# Side-chain choices in a minibinder facing an arginine-rich site

One arginine stands out on a loop of the target: the starting binder meets it with backbone hydrogen bonds, a salt bridge and an aromatic ring. The target is a Chloroflexota protein containing a mycothiol-dependent maleylpyruvate isomerase metal-binding domain.

Target sequence: MYHNREEVIERTIREFELLDHLVANLTKDDWERRLLRPETKDPWTVKDALAHITHWKADIARSARGQRRPPEERGLNENDGNNLIYLRWRDRSPQEVLTWHRQVQEDVLAALRASPEEWFSARDRRQEWPYDLDGHSAYHRTKDIARALKTNTQGVQPDATKQAS

Starting 84-residue minibinder: MSKYEEIEKGLAYLEFAYMGAFDNLSEEEFEAFVKKLADLASGGLSDEVREKIKEELKKVIPASLAGKVDELLEDVVAIIRRYL

Co-folded model of the target and the binder:
């Protein structure tokens, strides 16, 4: 069941392993690749996508410790909140973001393990944030990071024209 | 740790599921709000007490969460019951 603490922890670990393997050995050029999203005023890179994933995991860990959102993050809609985080991390190095990504995973796991089981199972909840934190990570990992990396490393043909082997 | 501090932690936990629910409250106002809810529930969580808690929630949550107030109420009540 998605609302089981042990299952949430197991999915969170599995998703982290996939994400970490994808980003562990990227080159400087890889980190700077732009995502294949529609063009925006401040288009994200691979690094920015990792920072976005990482922030929302950190937000769960902070909240699970009973700590309120920092005042500068309060009152923002989702788009403005995401932009604030983008601006905070846009000038940080890939190594800083990678170190943070790994630290936040440890923080999230500690928070989930410390959370009472009834926070996961008290009522039948559908897939909602935060119970879908691995889904949010997997979305950006596959739709943003992996696609940007494949486009530049595959040469003349997009991977989308090939069947899964 | 006091029961009020435990309830504070529980409500802060809810903020990521109900984004911005308590953003309008300063730290002192949030502490006072938690104490008010706990005091309302001190004699039990009757339907009348639940409606009073619901009215207090409506005063503090943003308009964007008005459609989720019944869900929020059940989560708030569950947290209060755990520590009272």
């Amino acid at each position: 069941m998605y609302h089981n603490r042990e299952e949430v922890i197991e999915r969170t670990i599995r998703e982290f392993e996939l994400l970490d393997h994808l980003v562990a050995n990227l080159t400087k050029d890889d980190w700077e690749r732009r995502l294949l999203r529609p063009e925006t005023k401040d288009p994200w890179t691979v690094k920015d996508a990792l920072a976005h994933i990482t922030h929302w995991k950190a937000d769960i860990a902070r909240s699970a410790r009973g700590q309120r959102r920092p005042p500068e993050e309060r009152g923002l809609n989702e788009n403005d909140g995401n932009n604030l985080i983008y601006l905070r991390w846009r000038d940080r190095s890939p190594q800083e973001v990678l170190t943070w990504h790994r630290q936040v995973q440890e923080d999230v796991l500690a928070a989930l393990r410390a959370s009472p089981e009834e926070w996961f199972s008290a009522r039948d909840r559908r897939q909602e944030w935060p119970y879908d934190l691995d889904g949010h990570s997997a979305y950006h990992r596959t739709k943003d990071i992996a696609r940007a990396l494949k486009t530049n490393t595959q040469g003349v043909q997009p991977d989308a024209t090939k069947q899964a082997s | 740790m006091s029961k009020y501090e435990e309830i504070e932690k529980g409500l802060a936990y809810l903020e990521f599921a109900y984004m911005g629910a308590f953003d309008n409250l300063s730290e002192e106002e949030f502490e006072a709000f938690v104490k008010k809810l706990a005091d309302l529930a001190s004699g039990g969580l009757s339907d009348e007490v639940r409606e009073k808690i619901k009215e207090e929630l409506k005063k503090v949550i943003p308009a964007s969460l008005a459609g989720k107030v019944d869900e929020l109420l059940e989560d708030v009540v569950a947290i209060i019951r755990r520590y009272l």

All structures and outcomes here are computed, with no binding measurement behind them. Each trial is compared with the reference, the best design so far.

## Y to S at position 13

Problem: What follows from shrinking this tyrosine in the binder's first helix?

Solution: Predicted affinity rises. Serine keeps the backbone hydrogen bond to target S63 but gives up packing against A64 and W119. Binder E15 and F16 gain contacts, suggesting that less bulk lets the helix settle. The swap enters the reference.

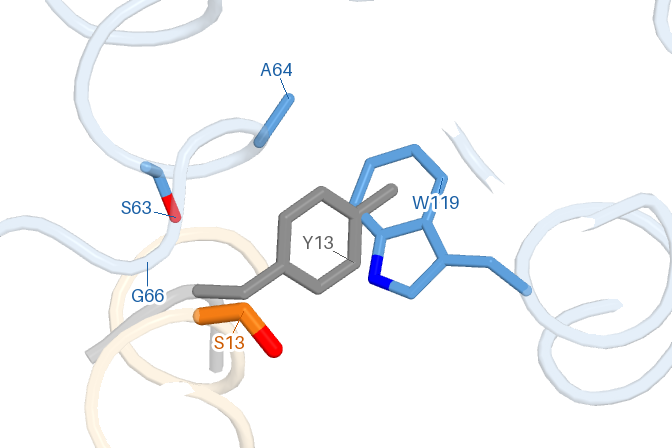
Y to S at position 13, with the old side chain gray, the new one orange, and target S63, A64 and W119 blue. Dashes in these pictures mark polar contacts in a single prediction; only those that persist from model to model count as bonds in the text.

## K to F at position 9, E to L at position 27

Problem: What if charges in helices 1 and 2 become hydrophobic?

Solution: The pair is strongly disfavored by the calculation. In the reference, K9 only grazes the target, while E27 forms salt bridges with target R68, that prominent arginine, and R74. The variant cannot be placed reliably. Lost charge pairing is a plausible cause, but neither swap is isolated.

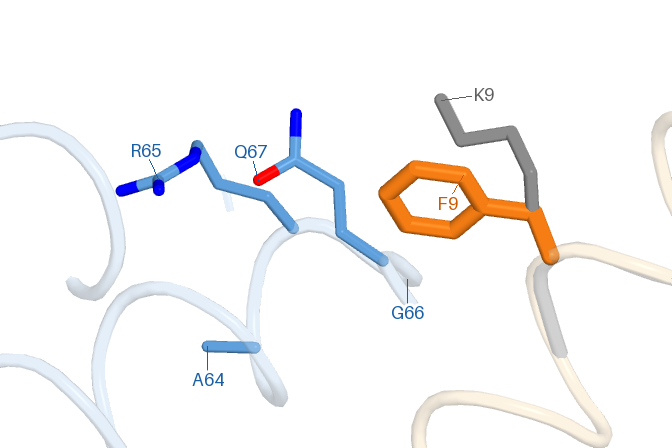
K to F at position 9, overlaid on the reference pose near target R65 and G66.

## S to L at position 13

Problem: How does leucine compare with serine here?

Solution: Predicted affinity falls. Leucine rests against target S63, A64 and W119, but binder positions 13 and 16 both lose backbone hydrogen bonds to S63. The extra packing apparently cannot repay them, and serine stays.

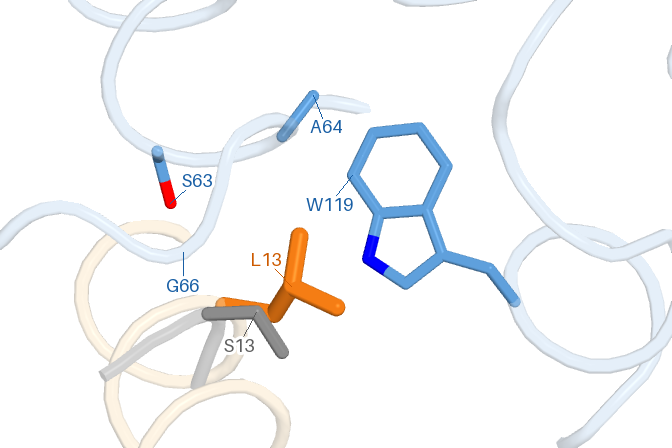
S to L at position 13 beside target S63, A64 and W119.

## R to K at position 82

Problem: Does the choice of basic residue matter in helix 4?

Solution: Predicted affinity is about level. Arginine skims target P116, whereas lysine forms a salt bridge with E118, a gain that the outcome does not reflect. The reference keeps arginine.

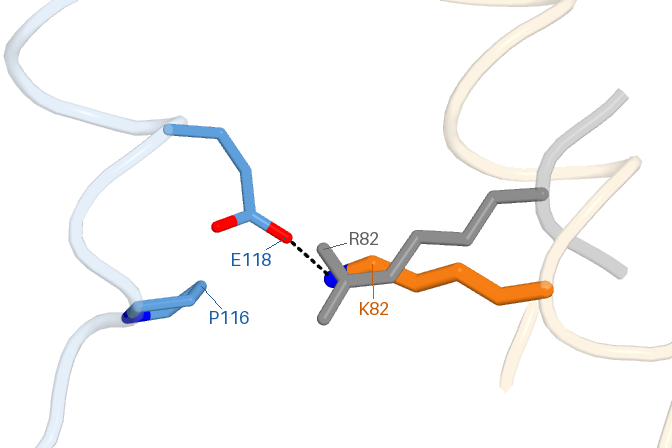
R to K at position 82 near target P116 and E118.

## Y to K at position 18

Problem: What happens when a ring in the binder's loop becomes a flexible cation?

Solution: The swap is expected to reduce affinity. Tyrosine hardly reaches target R126; lysine makes a backbone hydrogen bond to R69 and lies against W119 and P130. However, the binder shifts, breaking bonds from its S13 and E15 to target S63, R62 and R69, which may outweigh the gains. Tyrosine stays.

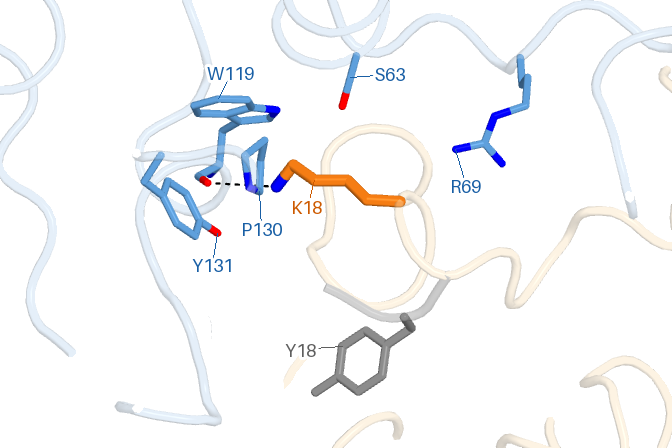
Y to K at position 18, with the old binder overlaid on the new pose near target R69, W119 and P130.

## F to A at position 16

Problem: What does removing this ring from helix 1 do?

Solution: Predicted affinity increases greatly. Phenylalanine contacts target I60, S63, R123 and W129. Alanine keeps the backbone hydrogen bond to S63, adds one to W129 and touches P130. Binder S13 and A17 also gain backbone bonds, to target W119 and Q127. The ring probably props the helix away from these partners. Alanine is carried forward.

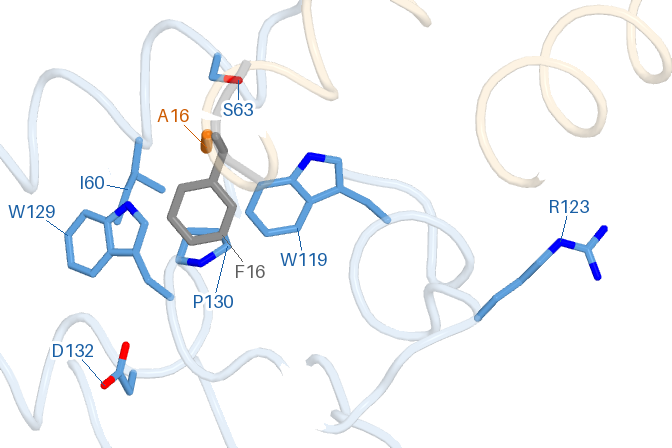
F to A at position 16 among target I60, S63, W129 and P130.

## A to R at position 12

Problem: How does a long, positive side chain fare one turn earlier?

Solution: It is far inferior by the score, so alanine stays. Alanine makes a backbone hydrogen bond to target S63 and nestles against G66, Q67 and R68. Arginine yields no dependable binding geometry, perhaps through crowding or repulsion from R68.

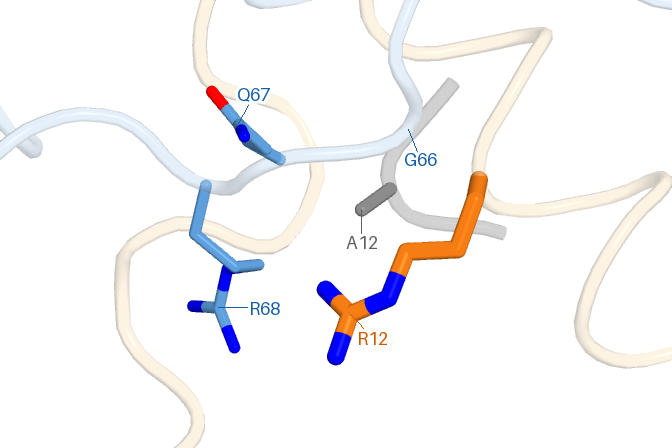
A to R at position 12 beside target G66, Q67 and R68.

## A to V at position 12

Problem: And what about valine?

Solution: Predicted affinity hardly moves. Valine reproduces alanine's contacts, although binder E15 loses its hold on target R68 and R69. Modest bulk seems tolerable here, but the reference is unchanged.

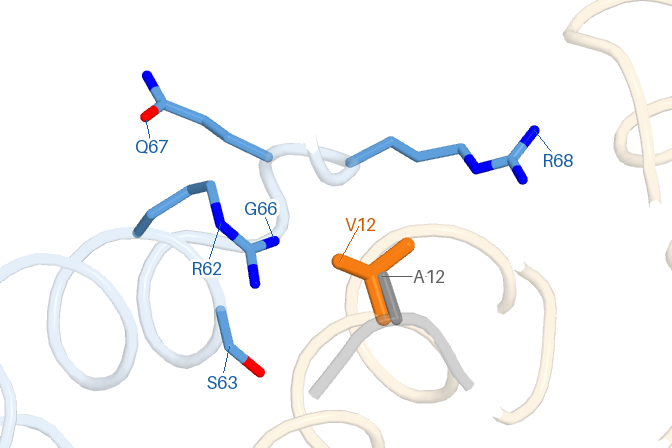
A to V at position 12 with target S63, G66, Q67 and R68.

## E to D at position 27, E to S at position 71

Problem: What comes of shortening an acid in helix 2 and removing one from helix 4?

Solution: The pair is favored by the calculation, and both swaps join the reference. Aspartate preserves the salt bridges to target R68 and R74. Serine removes a negative charge near target D124 and sits against R123. Relieved repulsion may contribute, though the credit cannot be divided between the swaps.

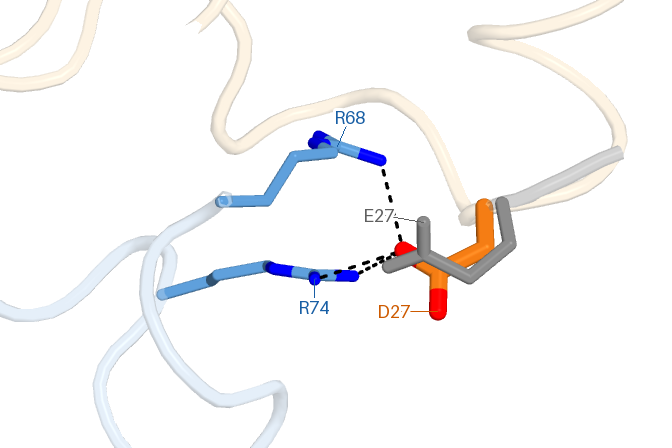
E to D at position 27 facing target R68 and R74.

## K to Q at position 9

Problem: Does neutralizing this helix 1 lysine matter?

Solution: Predicted affinity stays much the same. Both residues merely brush the target around G66, so the charge probably contributes little. Lysine remains.

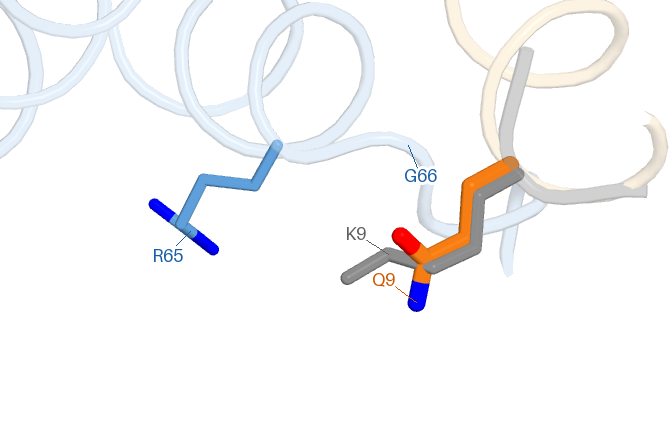
K to Q at position 9 near target R65 and G66.

## D to W at position 27

Problem: How does a large aromatic compare with the acid in helix 2?

Solution: Predicted affinity decreases sharply. Tryptophan can stack with arginine, but here it scarcely meets target R68 and R74, and both salt bridges vanish. That loss likely explains the result. Aspartate is kept.

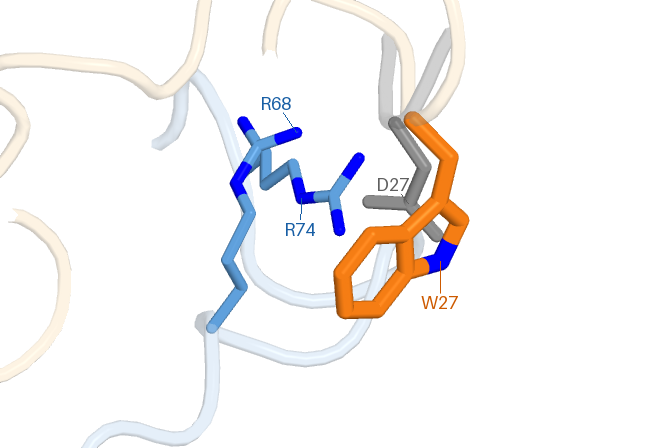
D to W at position 27 beside target R68 and R74.

## E to Q at position 15

Problem: What if this helix 1 residue keeps its shape without its charge?

Solution: The variant is inferior by the score. Glutamine hydrogen-bonds to the backbone of target Q67 and R69 but forfeits the salt bridges with R62 and R68. Since the valine trial loses the R68 bridge without penalty, R62 may be the more important partner. Glutamate stays.

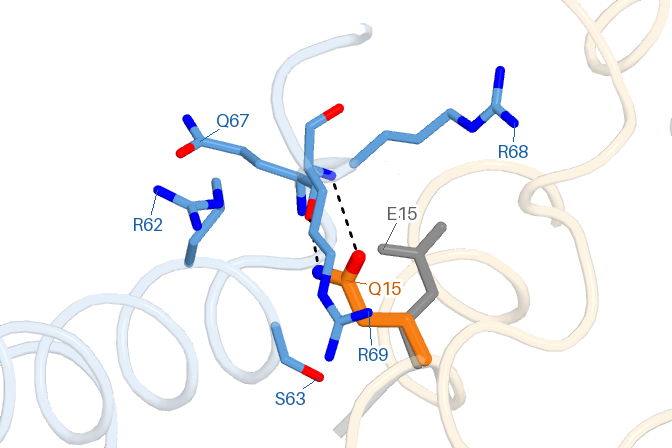
E to Q at position 15 among target R62, Q67, R68 and R69.

## A to L at position 17, M to Y at position 19

Problem: What do larger side chains do where helix 1 runs into the loop?

Solution: Together they are expected to reduce affinity, and neither is kept. Position 17 loses its backbone hydrogen bond to target Q127. Position 19 still meets target W56 but exchanges W129 for R69. Either swap could be responsible.

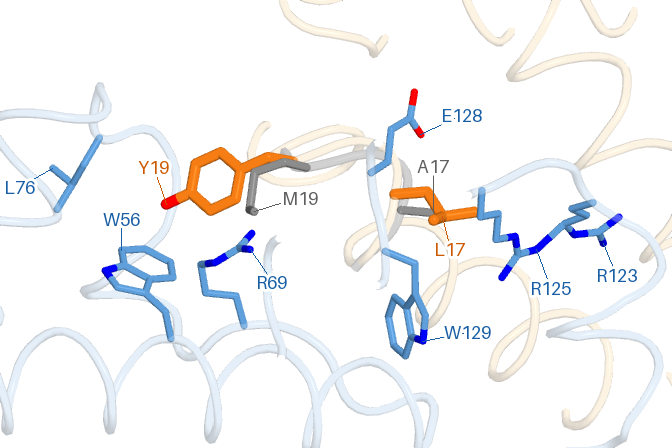
A to L at position 17 and M to Y at position 19 near target W56, R69, R123 and W129.

## L to Q at position 25

Problem: What is the effect of making this loop residue polar?

Solution: The calculation has no clear preference, and leucine remains. Both residues bond to target R68 through the backbone, which presumably makes the side chain secondary.

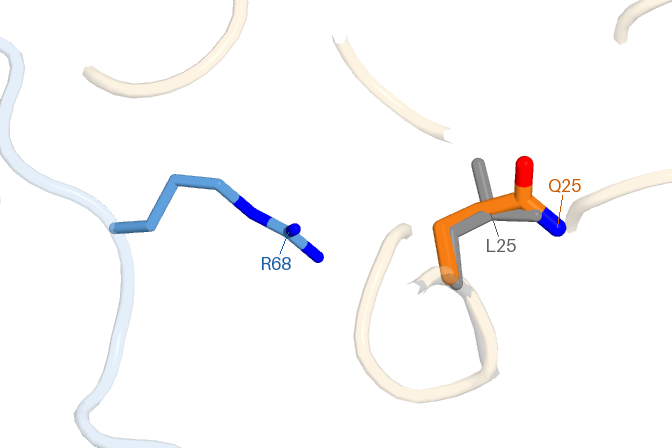
L to Q at position 25 beside target R68.

## A to S at position 12

Problem: What does a hydroxyl do at this helix 1 position?

Solution: Predicted affinity is essentially unchanged. Serine retains the backbone bond to target S63 and the packing against G66 and Q67. Binder E15 again lets go of target R68 without evident cost. The reference keeps alanine.

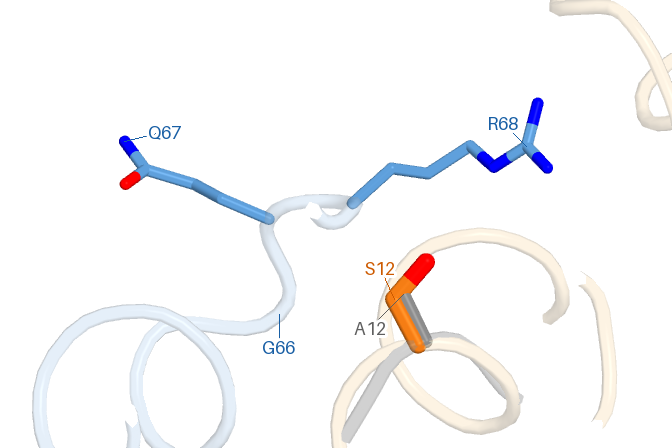
A to S at position 12 near target G66, Q67 and R68.

## S to L at position 13, with alanine at 16

Problem: How does leucine fare now that its helical neighbor is small?

Solution: Predicted affinity falls steeply. Leucine touches target W119 but loses serine's backbone bonds to S63 and W119. Binder A12 also loses its bond to target S63, and binder E15 its bridge to R62. A more closely seated helix may have even less room for bulk. Serine stays.

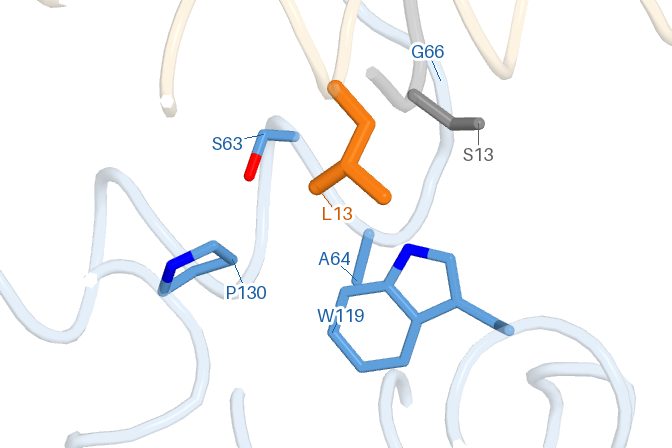
S to L at position 13 among target S63, W119 and P130.

## A to G at position 12, A to L at position 16

Problem: What if one helix 1 alanine shrinks while another grows?

Solution: The combination is heavily disfavored by the calculation and is set aside. Glycine makes only faint contact. Leucine presses against target I60, S63 and W129 without alanine's backbone bonds, and binder S13 and A17 lose theirs to target W119 and Q127. This echoes phenylalanine at 16, but glycine may also destabilize the helix.

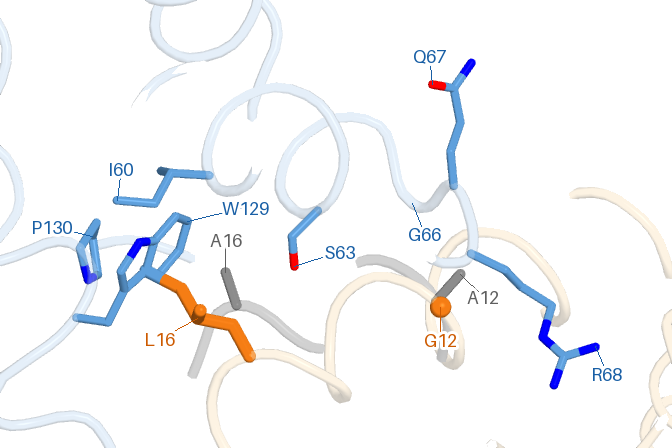
A to G at position 12 and A to L at position 16 near target I60, S63, G66 and W129.

## What this target asks of a binder

The best design carries Y to S at position 13, F to A at position 16, E to D at position 27 and E to S at position 71. It is far superior to the start by the score, and its interface is predicted with confidence.

Final sequence: MSKYEEIEKGLASLEAAYMGAFDNLSDEEFEAFVKKLADLASGGLSDEVREKIKEELKKVIPASLAGKVDSLLEDVVAIIRRYL

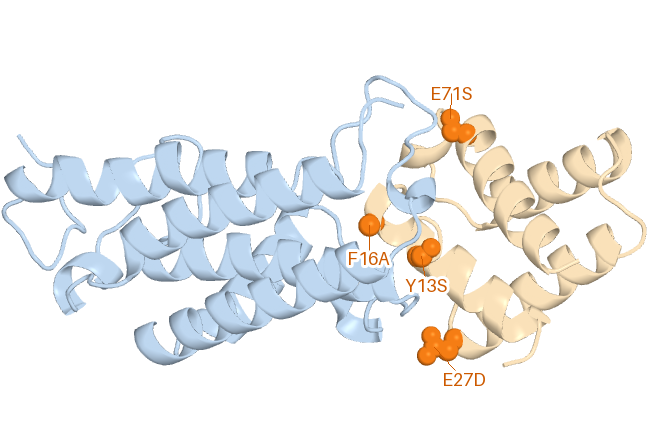
The final complex, with the target pale blue, the binder pale orange and side chains that differ from the start as orange spheres.

The predictions favor a first helix that lies close enough for backbone hydrogen bonds to target S63, W119, Q127 and W129. That means serine at binder position 13 and alanine at 16, with alanine retained at 17. Position 12 accepts alanine, serine or valine.

They also favor acids facing the target's arginines: binder E15 toward R62 and R68, and binder D27 toward R68 and R74. Neutral serine at 71 is supported only as half of a pair. Binder D23 and D75 add modelled salt bridges, and M19 and F30 add packing, though none is tested alone.

The calculations argue against bulk at binder positions 13 and 16, arginine at 12, lysine at 18, and giving up the acids at 15 and 27.